Mutating a helical minibinder against bacterial S-adenosylmethionine tRNA ribosyltransferase

The starting design was a 68-residue minibinder that lay with its second and third helices against bacterial S-adenosylmethionine tRNA ribosyltransferase. All structures and binding outcomes described here were computed, and none was measured.

Target sequence: MGTLEDMVIAACVLEMARERGPGKTLCPSEVARRLDPEDWEPLMPRVRLAAAKLAAERKVRVTQQGVEVDPLLVSGPFRIGVVAAE

Starting binder: MIDFDKYTFEETKEILKTMARLAKILGSRRLRDITIGEMEAFMKYLEDNGRDEEAEIINTLLWDLINQ

Computed backbone of the complex, before any changes:
Amino acid sequence: MGTLEDMVIAACVLEMARERGPGKTLCPSEVARRLDPEDWEPLMPRVRLAAAKLAAERKVRVTQQGVEVDPLLVSGPFRIGVVAAE
Amino acid sequence: MIDFDKYTFEETKEILKTMARLAKILGSRRLRDITIGEMEAFMKYLEDNGRDEEAEIINTLLWDLINQ
């Protein structure tokens, strides 16, 4: 049930991170509001989880205060971006 | 909506905090959503101008507004 919807959420996270561009970030609320502008708040936990899974797969970079973090281990706001090329 | 080039960081921050407070007082979901969007836009503006520490301050305000 949630797997297919979660794949769509993850695709949106990736798409929006790519739209933002290298070296730049976006907030999880931006993804939720894109997916359902009229009722986005219930999506927030699922968006944050999708970002965490993508980060574990090294497909996005999740940061807090500019430092890459594991979003499953931190509290507070975090940002999502494309994986930077070294 | 807010012209970020016209105001200082502190002025813009106070405008956003005032908007958030008014949204709560009025019970206005529309004003709250507008305020969230302006915070997101300001964070991107700050990041695009190399003002990352200030962007993180606004991110904290956004977090508080969403989780109030």

The binder's second helix ran along a strongly charged surface. Its Arg29 and Arg32 met the target's Glu38 and Glu41, its Ile36 rested on the target's Arg33 and Trp40, and its Glu40 reached the target's Ser29, Glu30 and Arg33. Further along, binder Lys44 paired with target Glu30, while binder Glu47 and Asp48 faced target Arg20 and Lys24. The third helix made mostly packing contacts, around the target's Cys27, Trp40, Gln65, Gly76 and Pro77. Each trial mutated the current lead and was compared with it.

Trial 1, E47Y+D48Y, was predicted to be severely damaging. Both binder carboxylates had formed salt bridges with target Arg20, and Glu47 had also paired with target Arg79 and hydrogen-bonded to target Thr25. The variant could not be placed reliably, plausibly because bulky, neutral rings replaced the charges that complemented this basic patch.

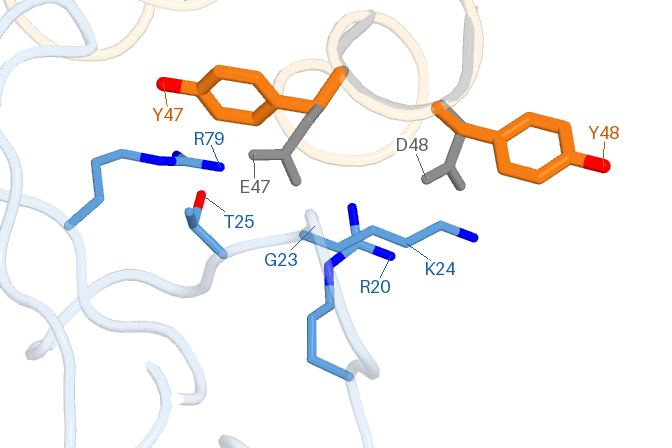
E47Y+D48Y laid onto the earlier pose near target Arg20, Lys24, Thr25 and Arg79, with old side chains gray, new ones orange and target residues blue. Throughout, dashed lines are the polar contacts of just the one model drawn; some don't hold up in repeat predictions, and the text doesn't count them.

With D33F+E40Y in trial 2, the modelled interface deteriorated sharply, leaving no dependable pose. Binder Asp33 had only grazed the target, whereas binder Glu40 had hydrogen-bonded to target Ser29 and the Glu30 backbone and paired with target Arg33. Losing that network seems the likelier cause, although the mutations were not separated.

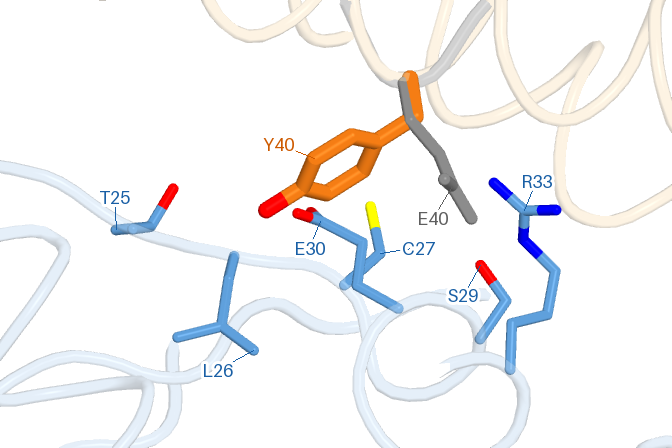
E40Y laid onto the earlier pose near target Ser29, Glu30 and Arg33.

Trial 3 tested E40D alone, and it was predicted to be damaging. Again the binding pose was uncertain. Aspartate keeps the charge but is a methylene shorter, so it may be unable to reach the target's Ser29, Glu30 backbone and Arg33 together.

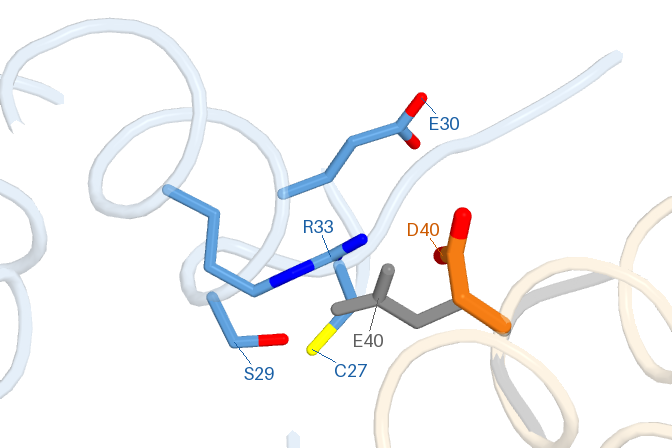
E40D beside target Cys27, Ser29, Glu30 and Arg33.

In trial 4, D52E+E53K improved the modelled interface, and both mutations entered the current lead. Binder Asp52 had made no lasting contact, but the longer Glu52 formed a salt bridge with target Arg79. Binder position 53 had no steady partner before or after, so the new bridge is the natural, though unproven, explanation.

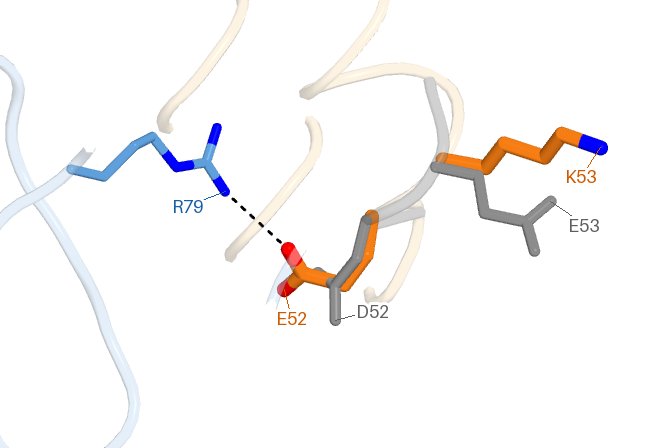
D52E+E53K with target Arg79.

I66K, in trial 5, was predicted to be highly damaging. Binder Ile66 had packed against target Trp40, and the lysine variant found no convincing placement. Exchanging a branched hydrocarbon for a flexible, charged chain probably spoiled a hydrophobic contact with the indole.

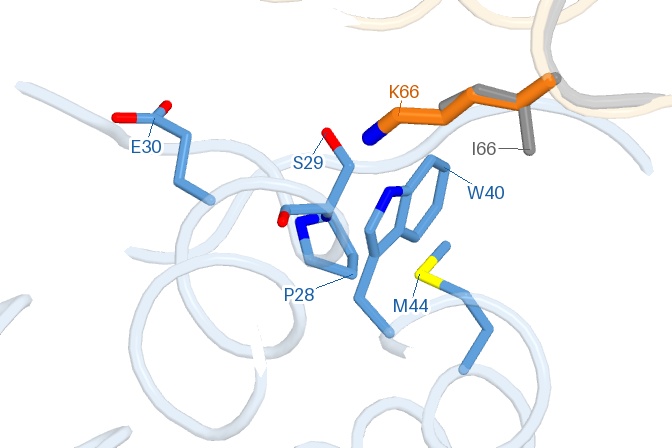
I66K laid onto the earlier pose near target Pro28, Trp40 and Met44.

Trial 6 introduced N59S, which was predicted to be advantageous and was carried forward. Binder Asn59 had touched target Pro77 and Arg79, while serine retained only the proline contact. The contacts do not explain the gain, though a smaller side chain may fit more easily here.

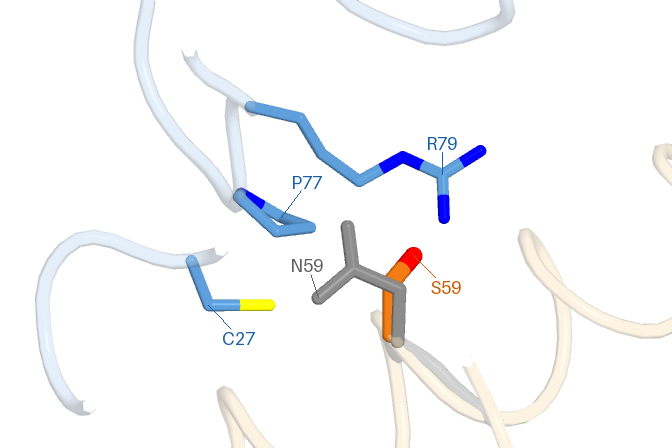
N59S beside target Cys27, Pro77 and Arg79.

R29A+I36K in trial 7 made the modelled interface deteriorate greatly, with no trustworthy pose remaining. In the current lead, binder Arg29 only brushed target Glu38, but binder Ile36 lay against target Arg33 and Trp40. Lysine would bring positive charge next to that arginine and weaken the nonpolar packing, making I36K the stronger suspect.

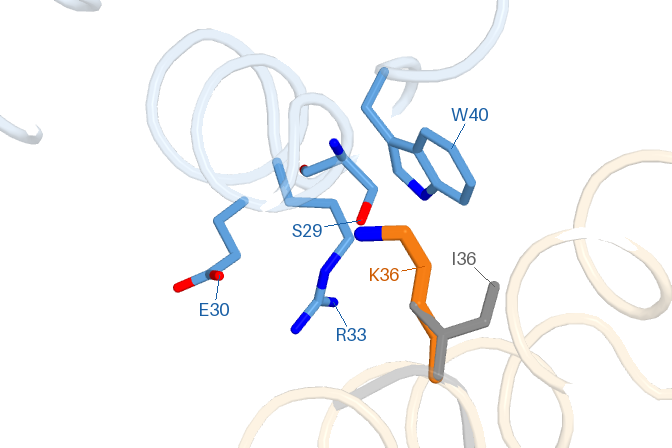
I36K laid onto the earlier pose near target Ser29, Glu30, Arg33 and Trp40.

The modelled interface improved with M43A+A55M in trial 8, and this became the current lead. Binder Met43 had packed against target Cys27 and Arg79, whereas alanine scarcely reached the arginine. Met55 now lay against Arg79, which Ala55 had only skimmed. The arginine also lost its salt bridges to binder Glu52 and Glu56 and gained a hydrogen bond from binder Ser59. The benefit may have come from this rearrangement as a whole.

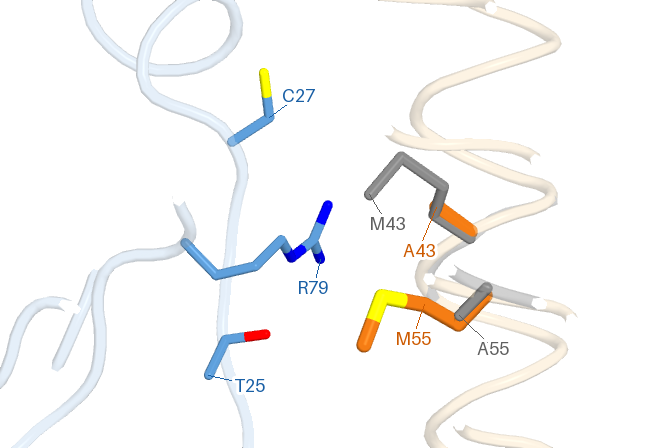
M43A+A55M near target Thr25, Cys27 and Arg79.

Trial 9 combined R32H+E40T and was predicted to be severely damaging. Binder Arg32 had formed a salt bridge with target Glu41, and binder Glu40 another with target Arg33. Histidine is shorter and mostly neutral, and threonine is short and uncharged, so either substitution could account for the lack of a reliable pose.

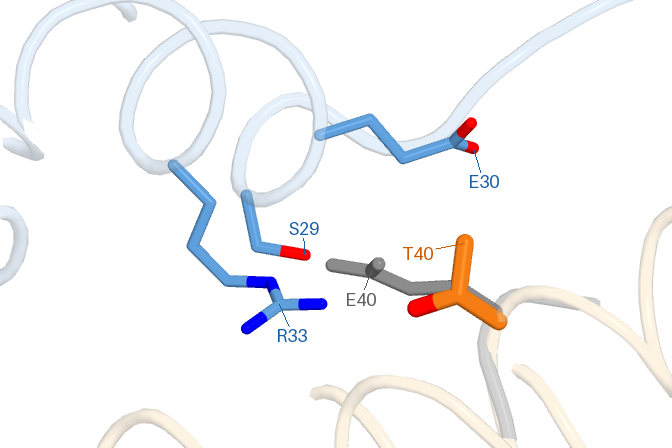
E40T laid onto the earlier pose near target Ser29, Glu30 and Arg33.

Under E40Y+D48E, in trial 10, the modelled interface deteriorated steeply and the binder's position became uncertain. Binder Asp48 had paired with target Arg20 and Lys24, which glutamate might still do. Tyrosine at binder position 40 could not replace the salt bridge to target Arg33, and was probably the greater burden.

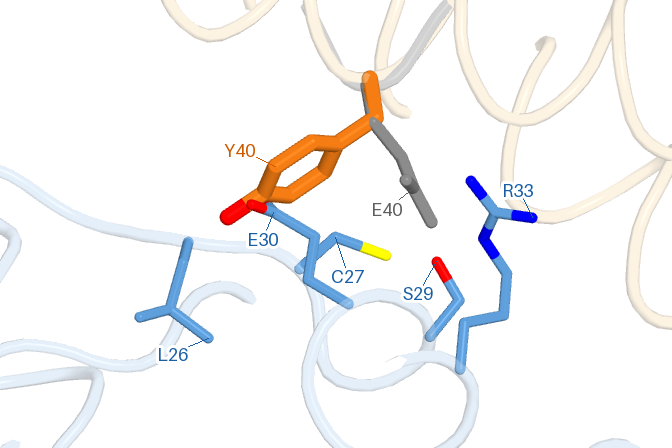
E40Y laid onto the earlier pose beside target Cys27, Ser29, Glu30 and Arg33.

N49R was predicted to be tolerated in trial 11, with essentially no change, and was not retained. Neither side chain at binder position 49 engaged the target consistently, so the added charge apparently had nothing to act on.

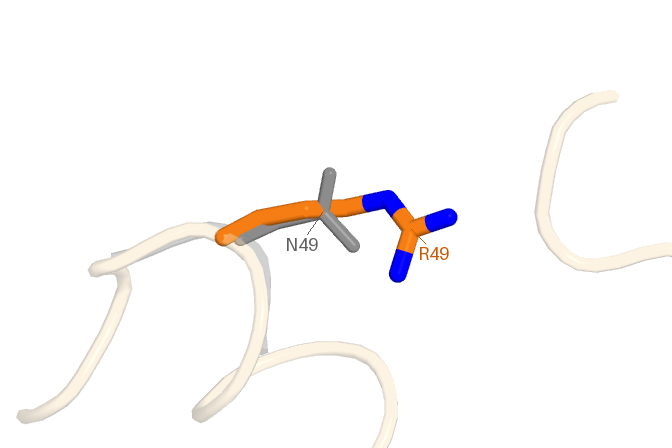
N49R, with no target residue close enough to be drawn.

Trial 12, F42Y+A43M, left the modelled interface about as good as before, and the current lead stood. Binder position 42 had no steady target contact either way. The restored Met43 packed against target Cys27 and Arg79 again, but binder Ser59 traded its hydrogen bond to Arg79 for contact with target Pro77. These changes may have cancelled, and with Met55 present, bulk at position 43 seemed optional.

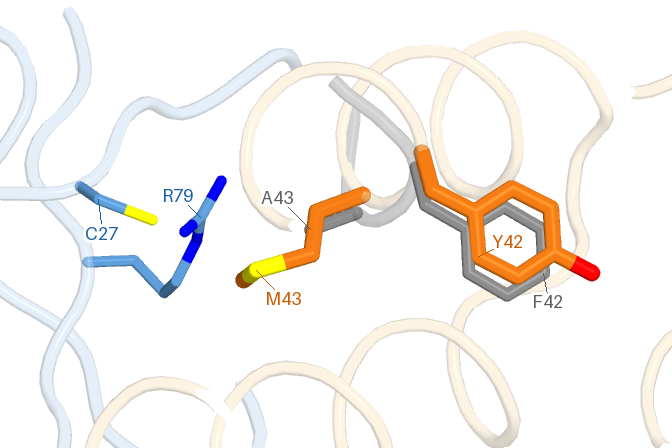
F42Y+A43M near target Cys27 and Arg79.

For trial 13, E47Q+L62Y, the prediction was heavy damage. Binder Glu47 had bridged to target Arg20 and hydrogen-bonded to target Thr25, while binder Leu62 had packed against target Cys27. Glutamine removes the charge and tyrosine could crowd the cysteine, but without a credible pose their effects could not be apportioned.

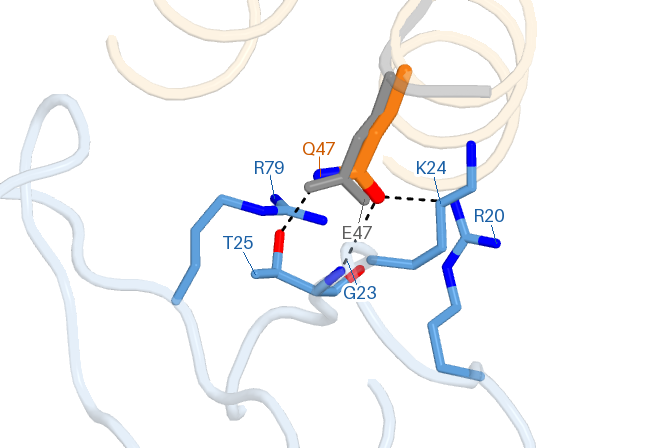
E47Q near target Arg20, Lys24, Thr25 and Arg79.

In trial 14, R29E caused the modelled interface to deteriorate. Binder Arg29 had been donating a hydrogen bond to the backbone of target Glu38. Glutamate lost that bond and put a negative charge near target Glu41, an apparently poor match for this acidic edge.

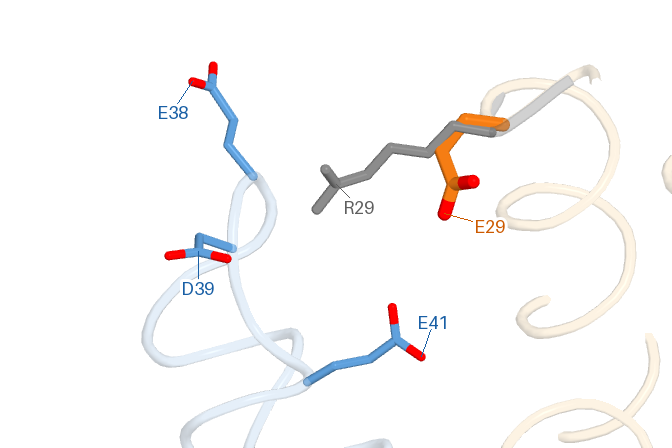
R29E facing target Glu38, Asp39 and Glu41.

E40Q, in trial 15, was predicted to be strongly damaging. The binder's glutamine still hydrogen-bonded to target Ser29 and packed against target Glu30, but it lost the bond to the Glu30 backbone and the salt bridge to target Arg33. Binder Asp33 paired with that arginine instead, evidently without compensating. Glutamine has the length and aspartate the charge, so binder position 40 appears to need both.

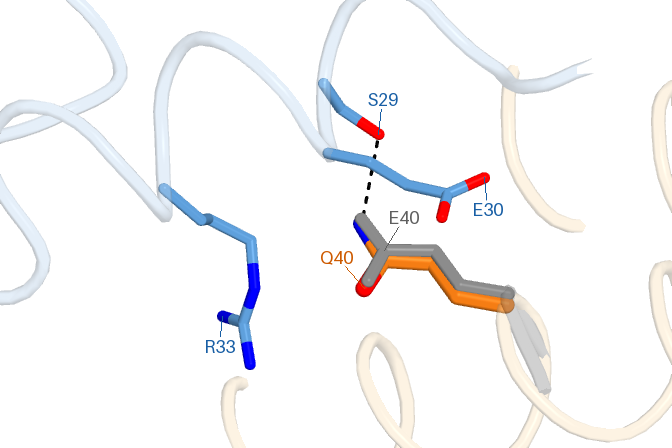
E40Q beside target Ser29, Glu30 and Arg33.

Trial 16 brought R32Y+E56S, and the modelled interface deteriorated greatly. Binder Tyr32 packed against target Trp40 but gave up the salt bridge to target Glu41. Binder Arg29 took over that bridge, losing its own bond to the target's Glu38 backbone. Binder Ser56 touched target Gln65 as Glu56 had, so the visible changes point mainly to position 32.

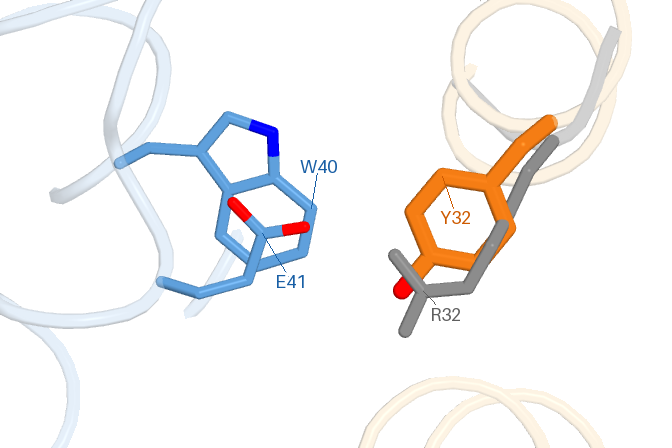
R32Y beside target Trp40 and Glu41.

In trial 17, R32H+S59P was predicted to be very damaging, and no pose could be trusted. The mutations removed the side chains linking binder position 32 to target Glu41 and binder position 59 to target Arg79. Proline may also have distorted the third helix, since it lacks the backbone amide hydrogen that a helix uses.

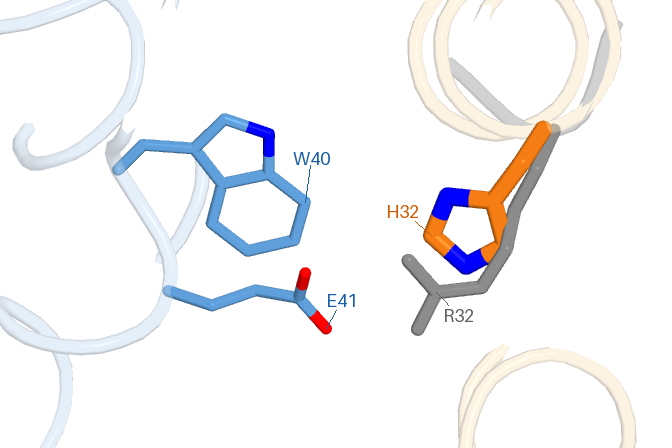
R32H laid onto the earlier pose near target Trp40 and Glu41.

L22E+D33E, in trial 18, was predicted to be advantageous, and both mutations were kept. Binder position 22, on the first helix, had no regular target contact before or after. Binder Glu33 kept the hydrogen bond that Asp33 had made to target Trp40, and added packing on that ring and a salt bridge to target Arg33. Its extra reach plausibly outweighed the approach to the like-charged target Glu41, though a contribution from L22E cannot be excluded.

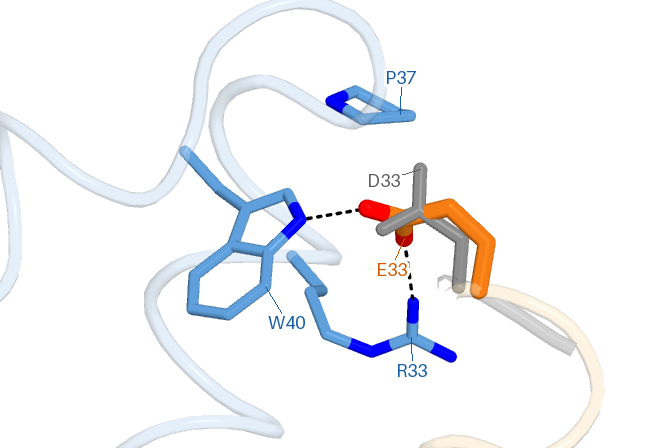
D33E beside target Arg33, Pro37 and Trp40.

With W63R in trial 19, the modelled interface deteriorated drastically. Binder Trp63 had lain against target Gly76 and Pro77, where exposed backbone and a proline ring suit a broad aromatic face. Flexible, charged arginine presumably could not reproduce that packing, and the variant had no reliable placement.

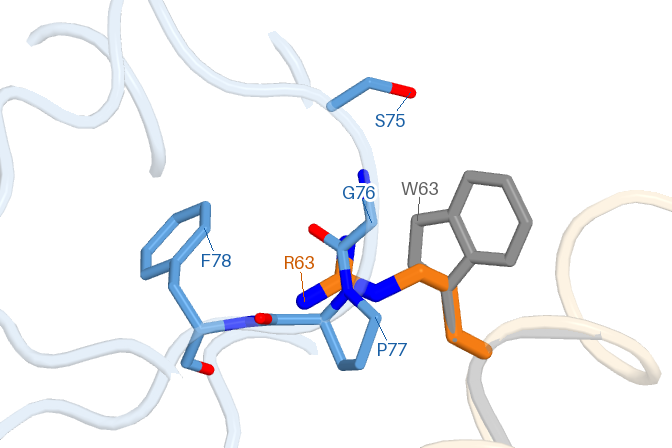
W63R laid onto the earlier pose near target Ser75, Gly76, Pro77 and Phe78.

The best design was the one from trial 18, carrying L22E+D33E+M43A+D52E+E53K+A55M+N59S. Its interface was confidently modelled and was predicted to be far better than that of the starting design.

Final binder: MIDFDKYTFEETKEILKTMAREAKILGSRRLREITIGEMEAFAKYLEDNGREKEMEIISTLLWDLINQ

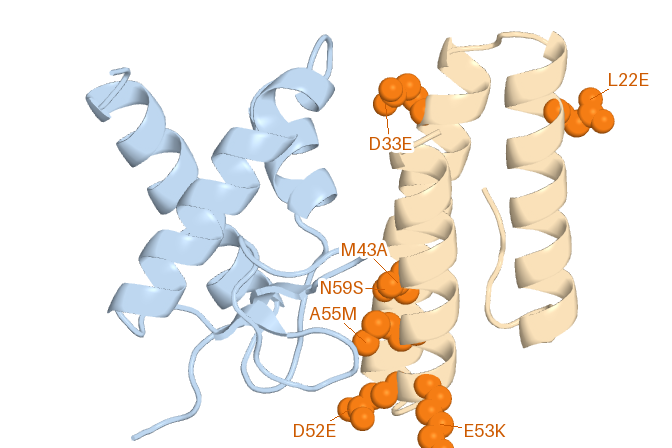
The final complex, with the target pale blue, the binder pale orange and side chains that differ from the start shown as orange spheres.

For this target, the predictions favor a binder whose second helix matches the local charges. The clearest preference is glutamate at binder position 40, reaching target Ser29 and Arg33, with a neighbouring Glu33 apparently helping at target Arg33 and Trp40. They also favor binder Arg29 and Arg32 facing target Glu41, and binder Glu47 and Asp48 at the basic patch around target Arg20, although only position 29 of these was changed alone. Binder Lys44 stayed paired with target Glu30 but was never varied.

For packing, the predictions favor nonpolar side chains at binder positions 36 and 66 against target Trp40, tryptophan at 63 over target Gly76 and Pro77, and leucine at 62 on target Cys27, with the evidence firmest for 63 and 66. Around target Arg79, they favor binder Met55 with a small Ser59, while binder positions 42, 43 and 49 appear permissive. The changes to avoid, by these predictions, are shortening or neutralizing binder Glu40, reversing the charge of binder Arg29, replacing salt-bridging residues with aromatic rings, putting positive charges into the hydrophobic contacts and, probably, placing proline within the third helix.